# Redesigning a minibinder against a Nudix hydrolase domain

The target is a Nudix hydrolase domain-containing protein.

Target sequence: MRSNLRVAAYAVCVRDGQLLLARSPAPDGTPEWVLPGGGMEHGEDPYDTVRREVAEETGYRIEVTGLLGVDSLRRTLPRRFGRTVDHHAVRLVYEARVTGGELRHEVGGSTDLAAWQDLTDVPGLTRVALIDTALRLWRERPVTGRFPNPGTPPLPPQMNAE

Starting binder, a minibinder: MTLKERIIRIIEDIEFFLEYFREFKAAGNDSDEIRAHFSKEIKELKKILKETVKAYRKNPGGEN

Modelled complex:
Amino acid sequence: MRSNLRVAAYAVCVRDGQLLLARSPAPDGTPEWVLPGGGMEHGEDPYDTVRREVAEETGYRIEVTGLLGVDSLRRTLPRRFGRTVDHHAVRLVYEARVTGGELRHEVGGSTDLAAWQDLTDVPGLTRVALIDTALRLWRERPVTGRFPNPGTPPLPPQMNAE
Amino acid sequence: MTLKERIIRIIEDIEFFLEYFREFKAAGNDSDEIRAHFSKEIKELKKILKETVKAYRKNPGGEN
């Protein structure tokens, strides 16, 4: 079994009761809302990662105003031909303020729309779980910067190997 | 394995990845990183499927 470790950085930008979000297609093509951010490139500081990703996805420049937490997701994921990967993501969740730019969607990237969403509307959105974790971090501000994650579902027994 | 058999296997694998992702999502384990992983695996399987179908059209009885 192969393993990988990734670091990613995300921003919680709340303004006038609204949360800045981006939209991305799921693997089946269903549009889903995601927190602006993404993977750290080799040699990049996570502070710079989150600024770059927010600019790419939303058009905004941001100032990081705090670290809300560090979350970890570890899952055994299937790969092609009956193989698996032990996937481990470390996710830095920053609080940030928009300081410039204009809201626009990403062209040719992983996201296709950016918007301010009323915090009260967020529970009705088709969205990734990190949004809920990040909002909880933003509201509760735990000293350790984390909450326990739910368990991983088991791999299906019917996956064929070659 | 014949090329026809391999085509069928690849289609089954794509459907497996889609169903497995839906199960992850239903369990609350959806993330950008997990979405990117499944999208990559499906994209690579679709690429291999296209190549295998092309080879099958040239030699339907072929083996791999």

Everything below, structures and outcomes alike, is computed; no binding has been measured in an assay.

1. The first mutant is Asp30Ala/Arg35Lys. In the starting design, Asp30 sits in the loop between the binder's two helices, against the target's Val128 and uncomfortably near the like-charged Glu32. Arg35, early in helix 2, forms a salt bridge with Glu32, lies against Pro27 and Val128, and hydrogen-bonds to the backbone of Ser24 and Pro25. It is through Asp30Ala/Arg35Lys that the binder is modified, and its predicted affinity for the target holds steady. The starting design remains the incumbent. Lys35 keeps the salt bridge to Glu32 and a hydrogen bond to Ser24, probably because it keeps the positive charge, while Ala30 makes only slight contact.

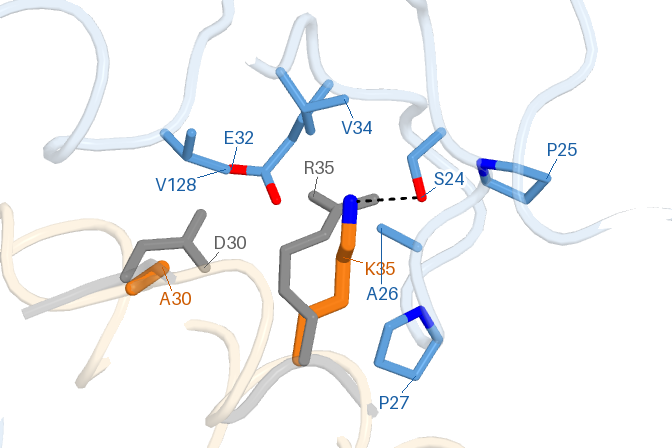
Close-up of Asp30Ala/Arg35Lys, with the old side chains gray, the new ones orange and the target's residues blue, among them Ser24, Pro27, Glu32 and Val128. These views use one predicted model apiece and draw its polar contacts as dashes; the text counts only contacts that most of the models share.

2. Next comes Glu41Gly/Leu45Ile, both in helix 2. Glu41 forms salt bridges with the target's Arg79 and Arg80 and hydrogen-bonds to the backbone of Arg80; Leu45 rests on Arg80 too. Flag on Glu41Gly/Leu45Ile: a large predicted loss of affinity. The incumbent stays. The model finds no reliable placement for this mutant, so there are no new contacts to read. Glycine has no side chain with which to answer two arginines, which may be the trouble, though Leu45Ile changed alongside it.

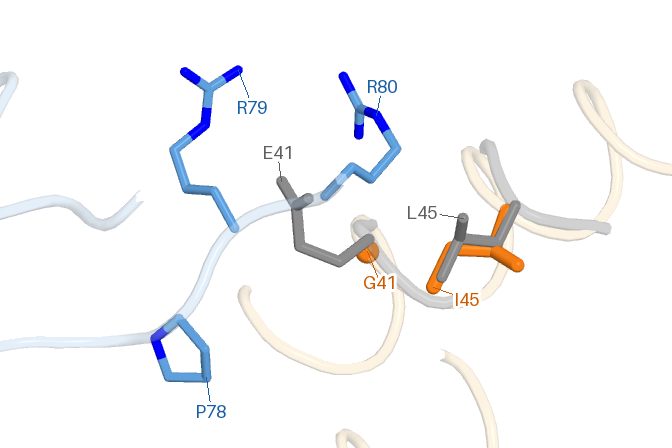
Close-up of Glu41Gly/Leu45Ile, laid onto the earlier design's pose, with the target's Pro78, Arg79 and Arg80.

3. Phe17Gln/Asn29Asp follows. Phe17, in the middle of helix 1, lies against the target's Pro78, Arg79, Arg80 and Met159. Asn29, in the loop, hydrogen-bonds to Arg75 and to the backbone of Gly151. Carrying Phe17Gln/Asn29Asp, the binder is expected to attach to the target with equal firmness, and the incumbent is kept. Gln17 now hydrogen-bonds to the backbone of Arg79, and Asp29 forms a salt bridge with Arg75. These new polar contacts may make up for the lost aromatic surface.

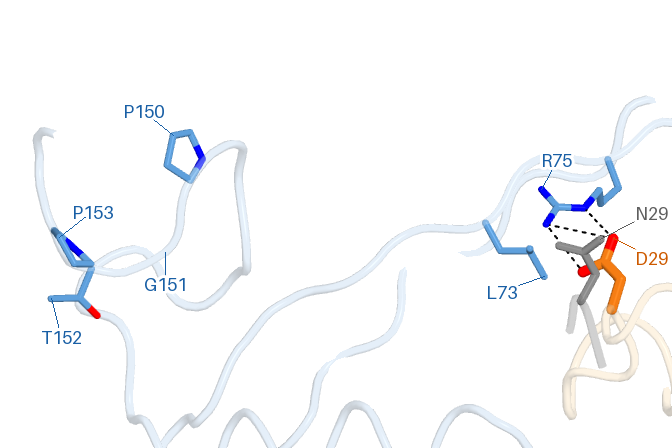
Close-up of Asn29Asp, with the target's Leu73, Arg75, Gly151 and Pro153.

4. The next mutant is Arg9Lys/Ser39Asp. Arg9, near the start of helix 1, lies against the target's Asn160, and Ser39, in helix 2, only grazes Pro27. It is through Arg9Lys/Ser39Asp that the binder is modified, and its affinity is predicted to hold steady. The incumbent is unchanged. Lys9 has no lasting contact with the target, and Asp39 still just grazes Pro27. Neither site seems to carry much of the interface here.

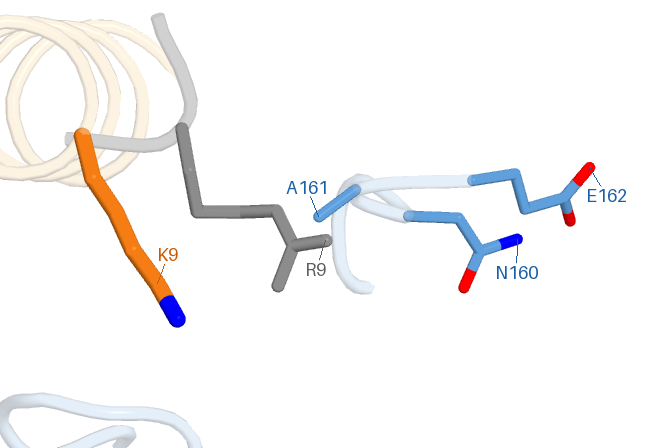
Close-up of Arg9Lys, with the target's Asn160, Ala161 and Glu162.

5. Asn29Val/Asp32Asn returns to the loop. Asn29 hydrogen-bonds to the target's Arg75 and the backbone of Gly151, while Asp32, at the start of helix 2, has light contact with Tyr10 and its neighbors. Flag on Asn29Val/Asp32Asn: a likely no-op for affinity, by the prediction. The incumbent holds its place. Val29 lies against Arg75, Pro150 and Pro153, and Asn32 against Tyr10. Greasy contact with the prolines may stand in for the lost hydrogen bonds.

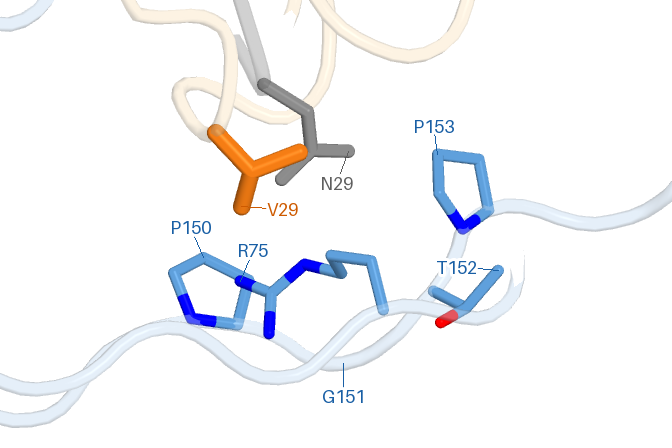
Close-up of Asn29Val, with the target's Arg75, Pro150, Gly151 and Pro153.

6. Phe17Ser/Leu45Gly trims both helices. Phe17 covers the target's Pro78, Arg79, Arg80 and Met159, and Leu45 rests on Arg80. Carrying Phe17Ser/Leu45Gly, the binder is predicted to attach to the target less firmly, so the incumbent stays. No trustworthy pose emerges for the mutant. Both replacements are much smaller, and the likely cost is lost surface around Arg80, but the pair cannot say which change matters more.

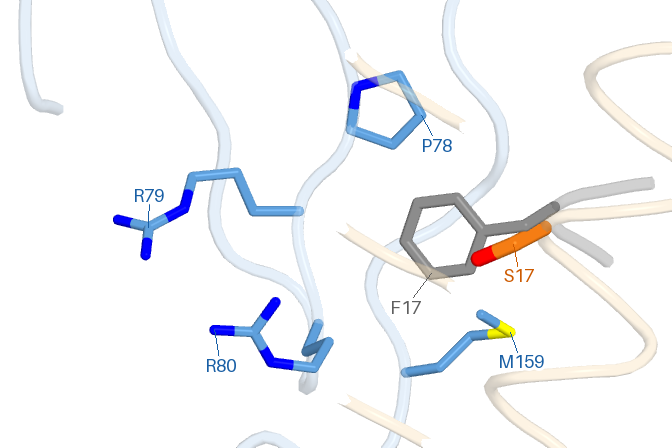
Close-up of Phe17Ser, with the target's Pro78, Arg79, Arg80 and Met159.

7. In Leu18Glu/Glu41Ser, Leu18 of helix 1 lies against the target's Asp28, and Glu41 of helix 2 forms its salt bridges with Arg79 and Arg80. It is through Leu18Glu/Glu41Ser that the binder is modified, and its affinity is predicted to fall. The incumbent is retained. Again the modelled complex is too uncertain to read. Charge offers a plausible reason at both sites: Glu18 would approach an aspartate, and Ser41 cannot pair with the arginines.

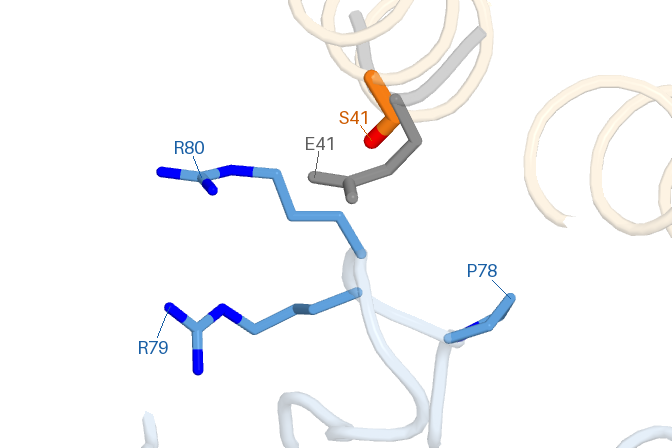
Close-up of Glu41Ser, with the target's Pro78, Arg79 and Arg80.

8. Glu12Thr/Glu44Asn comes next. Glu12, in helix 1, has no steady contact with the target; Glu44, late in helix 2, lies against Arg80. Flag on Glu12Thr/Glu44Asn: a predicted no-op for affinity. The incumbent carries on. Thr12 is as free of the target as Glu12 was, and Asn44 still rests on Arg80. With the contacts at both sites so little altered, a flat result is unsurprising.

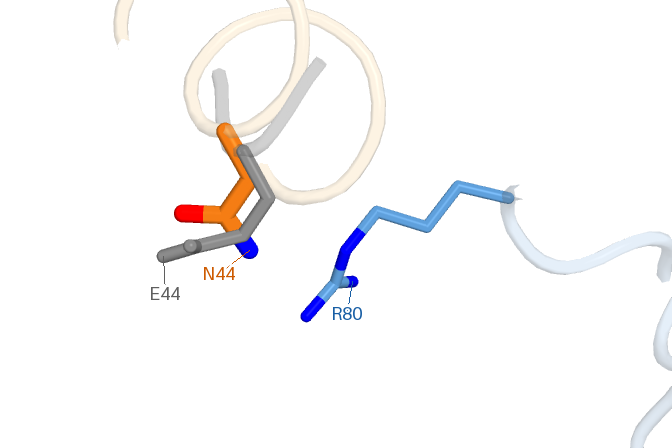
Close-up of Glu44Asn, with the target's Arg80.

9. Glu12Asp/Phe21Asp pairs the contact-free Glu12 with Phe21, a helix 1 residue lying against the target's Pro27. Carrying Glu12Asp/Phe21Asp, the binder is predicted to attach to the target much less firmly. The incumbent stays. The model cannot place this mutant with confidence. Since residue 12 does not reach the target, Phe21Asp is the likelier culprit: a charged side chain is a poor partner for proline.

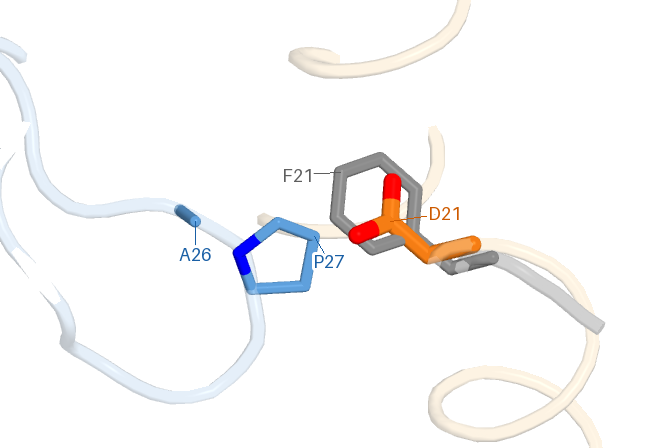
Close-up of Phe21Asp, with the target's Ala26 and Pro27.

10. Arg35Tyr/Leu45Ser goes back to helix 2. Arg35 forms a salt bridge with the target's Glu32, hydrogen-bonds to the backbone of Ser24 and Pro25, and lies against Pro27 and Val128; Leu45 rests on Arg80. It is through Arg35Tyr/Leu45Ser that the binder is modified, and its affinity is predicted to rise. This mutant becomes the new incumbent. Tyr35 covers Ala26, Pro27 and Val128 and hydrogen-bonds to Glu32, while Ser45 still touches Arg80. Tyrosine's mix of aromatic surface and polar hydroxyl probably suits this patch, though the two changes were not separated.

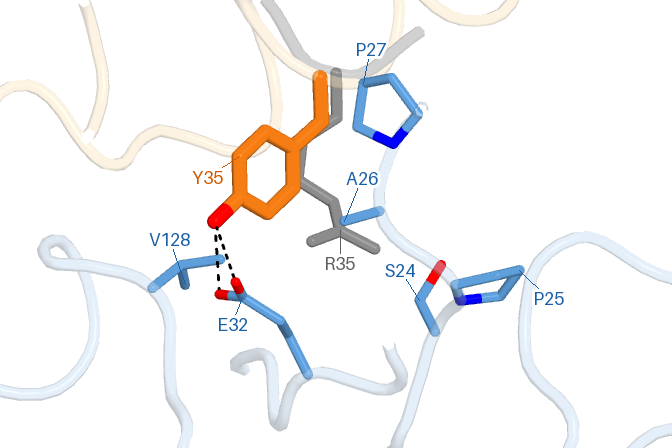
Close-up of Arg35Tyr, with the target's Ser24, Pro27, Glu32 and Val128.

11. On the new incumbent, the next mutant is Phe21Lys/Glu44Trp. Phe21 now lies against the target's Ala26, Pro27 and Asp28, and Glu44 against Arg80. Flag on Phe21Lys/Glu44Trp: a predicted loss of affinity. The incumbent stays. The binder settles in a different pose, where Lys21 has no steady contact and Trp44 lies against the target's Arg6, Met40 and Glu41. Losing the aromatic ring at 21 may contribute, but the shifted pose blurs any simple account.

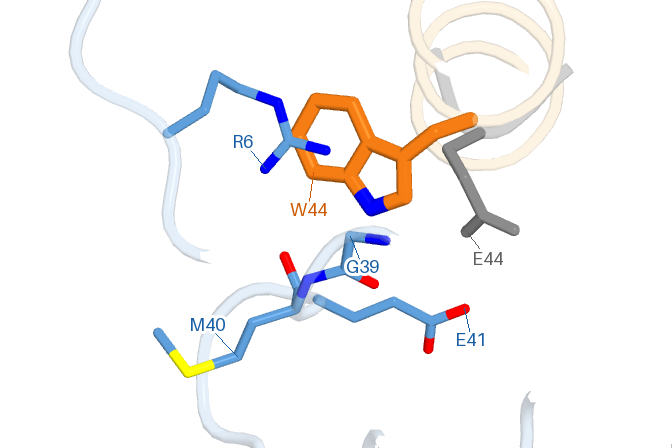
Close-up of Glu44Trp, with the old binder laid onto the new pose and the target's Arg6, Gly39, Met40 and Glu41.

12. Arg9Ser/Asp32His touches both helices. In this incumbent Arg9 lies against the target's Phe81, and Asp32 hydrogen-bonds to Tyr10. Carrying Arg9Ser/Asp32His, the binder is predicted to attach to the target less firmly, and the incumbent is kept. Ser9 is too short to keep any steady contact, and His32 lies against Tyr10 without the hydrogen bond. Both losses could count, and nothing here separates them.

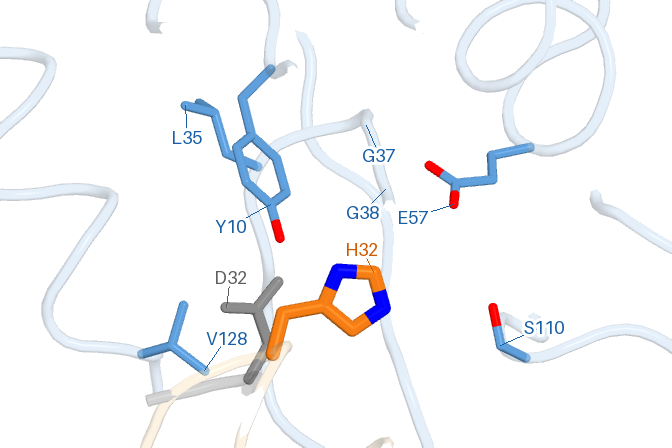
Close-up of Asp32His, with the target's Tyr10, Leu35, Gly37 and Val128.

13. Phe17Lys/Leu18Ala alters two neighbors in helix 1. Phe17 lies against the target's Pro78, Arg79 and Arg80, and Leu18 against Asp28. It is through Phe17Lys/Leu18Ala that the binder is modified, and its affinity is predicted to fall sharply. The incumbent is unchanged. No dependable pose is found. A lysine facing two arginines invites charge repulsion, a likely part of the problem, with the shortened residue 18 as another possible part.

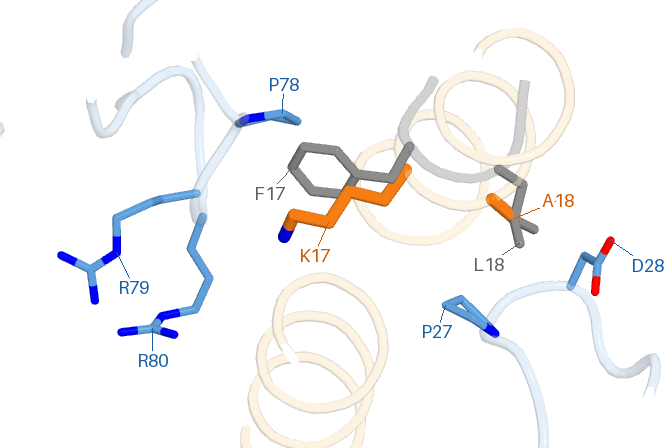
Close-up of Phe17Lys/Leu18Ala, with the target's Asp28, Pro78, Arg79 and Arg80.

14. Glu12Arg/Ile42Ala picks two quiet sites. Glu12 has no steady contact with the target, and Ile42, in helix 2, just grazes Pro27. Flag on Glu12Arg/Ile42Ala: a predicted loss of affinity. The incumbent stays. Arg12 also misses the target, and Ala42 gives up the slight touch on Pro27. Elsewhere, Asn29 loses its hydrogen bond to Arg75. These contacts do not fully explain the drop.

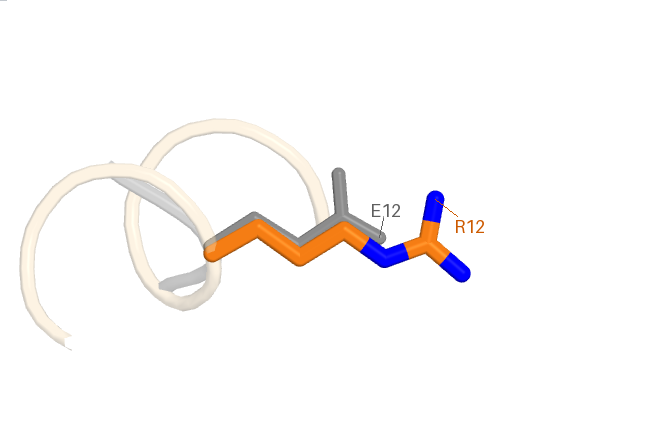
Close-up of Glu12Arg, with the old binder laid onto the new pose and no target residue close enough to be drawn.

15. In Phe16Gln/Glu23Asp, both residues belong to helix 1. Phe16 lies against the target's Pro78 and Met159, and Glu23 scarcely meets Pro156. Carrying Phe16Gln/Glu23Asp, the binder is expected to attach to the target with equal firmness. The incumbent remains. Neither Gln16 nor Asp23 keeps a steady contact, so the level result is a little surprising for Phe16, whose contacts seem dispensable in this setting.

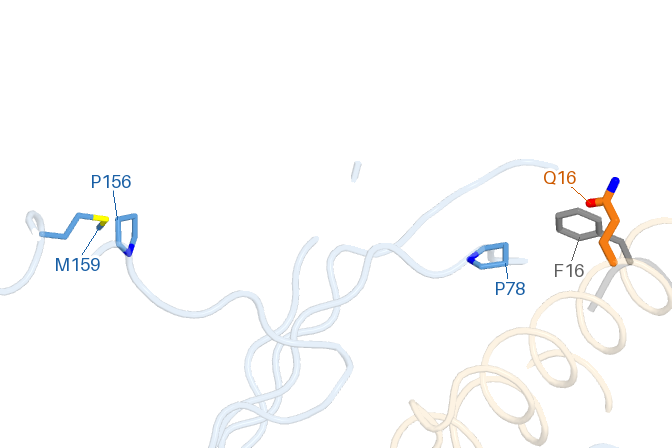
Close-up of Phe16Gln, with the target's Pro78, Pro156 and Met159.

16. Phe21Tyr/Glu33Gln follows. Phe21 lies against the target's Ala26, Pro27 and Asp28. Glu33, in helix 2, forms a salt bridge with Arg6 and lies against Leu73 and Ala89. It is through Phe21Tyr/Glu33Gln that the binder is modified, and its affinity is predicted to rise by a wide margin. This mutant is the new incumbent. Tyr21 still covers Pro27. Gln33 hydrogen-bonds to Asp71 and touches Leu73 and Arg91, while its backbone hydrogen-bonds to His87. A neutral side chain probably sits more easily beside Asp71 than a glutamate would, but the pair shares the credit.

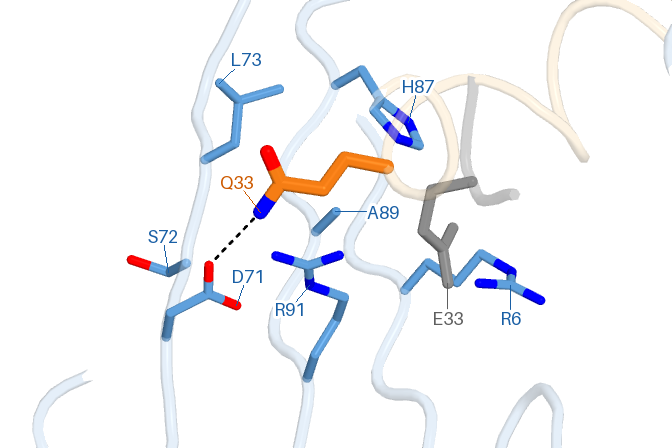
Close-up of Glu33Gln, with the target's Arg6, Asp71, Leu73, His87 and Arg91.

17. Phe24Leu/Ser45Gln is tried on this incumbent. Phe24, toward the end of helix 1, lies against the target's Arg75, and Ser45 against Arg80. Flag on Phe24Leu/Ser45Gln: a large predicted loss of affinity. The incumbent stays. The mutant's pose is too unsure to interpret. Leucine lacks the flat aromatic ring that can stack on an arginine, a possible reason, though Ser45Gln may share the blame.

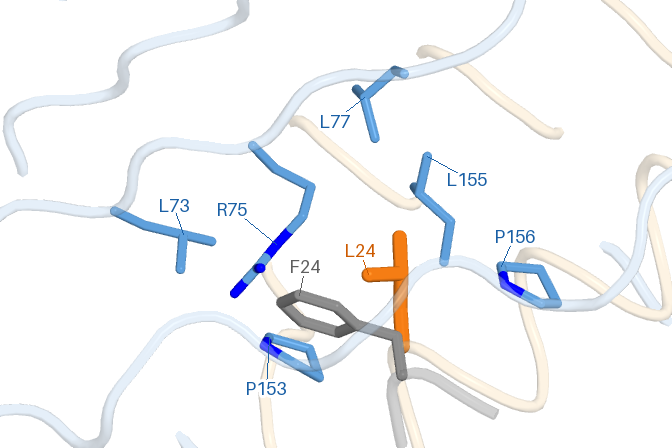
Close-up of Phe24Leu, with the target's Leu73, Arg75, Leu77 and Pro153.

18. Phe16Met/Gln33Glu restores the earlier glutamate at 33. Phe16 lies against the target's Pro78 and Met159; Gln33 hydrogen-bonds to Asp71 and touches Leu73 and Arg91. Carrying Phe16Met/Gln33Glu, the binder is predicted to attach to the target far less firmly, and the incumbent is kept. Met16 still meets Pro78. Glu33 regains its salt bridge with Arg6 and hydrogen-bonds to His87, but loses the bond to Asp71. Negative charge near that aspartate may outweigh the salt bridge.

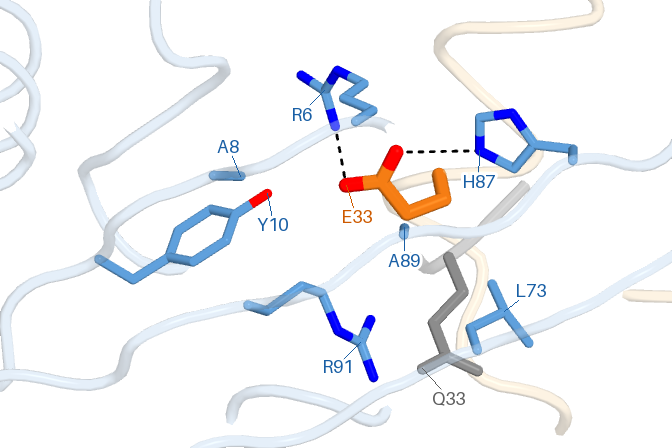
Close-up of Gln33Glu, with the target's Arg6, Leu73, His87 and Arg91.

19. Asp32Pro/Gln33Glu changes two neighbors in helix 2. Asp32 hydrogen-bonds to the target's Tyr10, forms a salt bridge with Arg91 and touches Leu130; Gln33 has its hydrogen bond to Asp71. It is through Asp32Pro/Gln33Glu that the binder is modified, and its affinity is predicted to fall steeply. The incumbent stands. Pro32 lies against Tyr10, Val128 and Leu130, and Glu33 takes up a salt bridge with Arg91. Proline cannot replace the aspartate's charge, and Glu33 again lacks the Asp71 bond; either could matter.

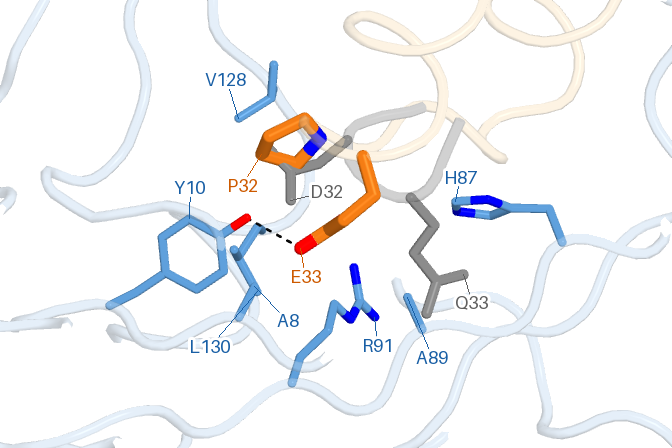
Close-up of Asp32Pro/Gln33Glu, with the target's Tyr10, His87, Arg91 and Leu130.

The best design overall is the Phe21Tyr/Glu33Gln mutant, which also carries Arg35Tyr/Leu45Ser. Its binding is predicted to be far stronger than the starting design's.

Final design: MTLKERIIRIIEDIEFFLEYYREFKAAGNDSDQIYAHFSKEIKESKKILKETVKAYRKNPGGEN

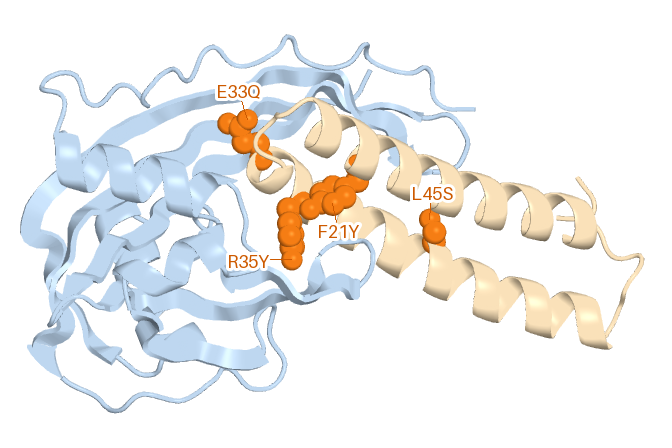
The whole final complex, with the target pale blue, the binder pale orange and the side chains that differ from the start shown as orange spheres.

## What this target wants from a binder

The predictions favor a neutral, hydrogen-bonding side chain at binder position 33, beside the target's Asp71. Glutamine arrived with a large gain, and both mutants that put glutamate back fell far, though each carried a second change.

Around the target's Pro27, they favor aromatic residues. Tyrosine at 35 came in with a gain, while lysine there merely matched arginine. At 21, phenylalanine and tyrosine both appear in leading designs; aspartate and lysine appear only in losing pairs.

Against the target's Arg79 and Arg80, the glutamate at 41 looks worth keeping, since glycine and serine both came with losses. Position 17 tolerates glutamine as well as phenylalanine, but serine and especially lysine are best avoided. Phenylalanine at 24, over Arg75, also looks worth keeping, on the evidence of one pair.

Aspartate at 32 can reach Tyr10 and Arg91. Asparagine was tolerated in the starting design, whereas histidine and proline came with losses. Positions 12, 29 and 44 accept some substitutions, but a bulky tryptophan at 44 coincided with a shifted pose and a loss.

Most of these changes were tested in pairs, so each lesson is a lead to be checked one change at a time, and then at the bench.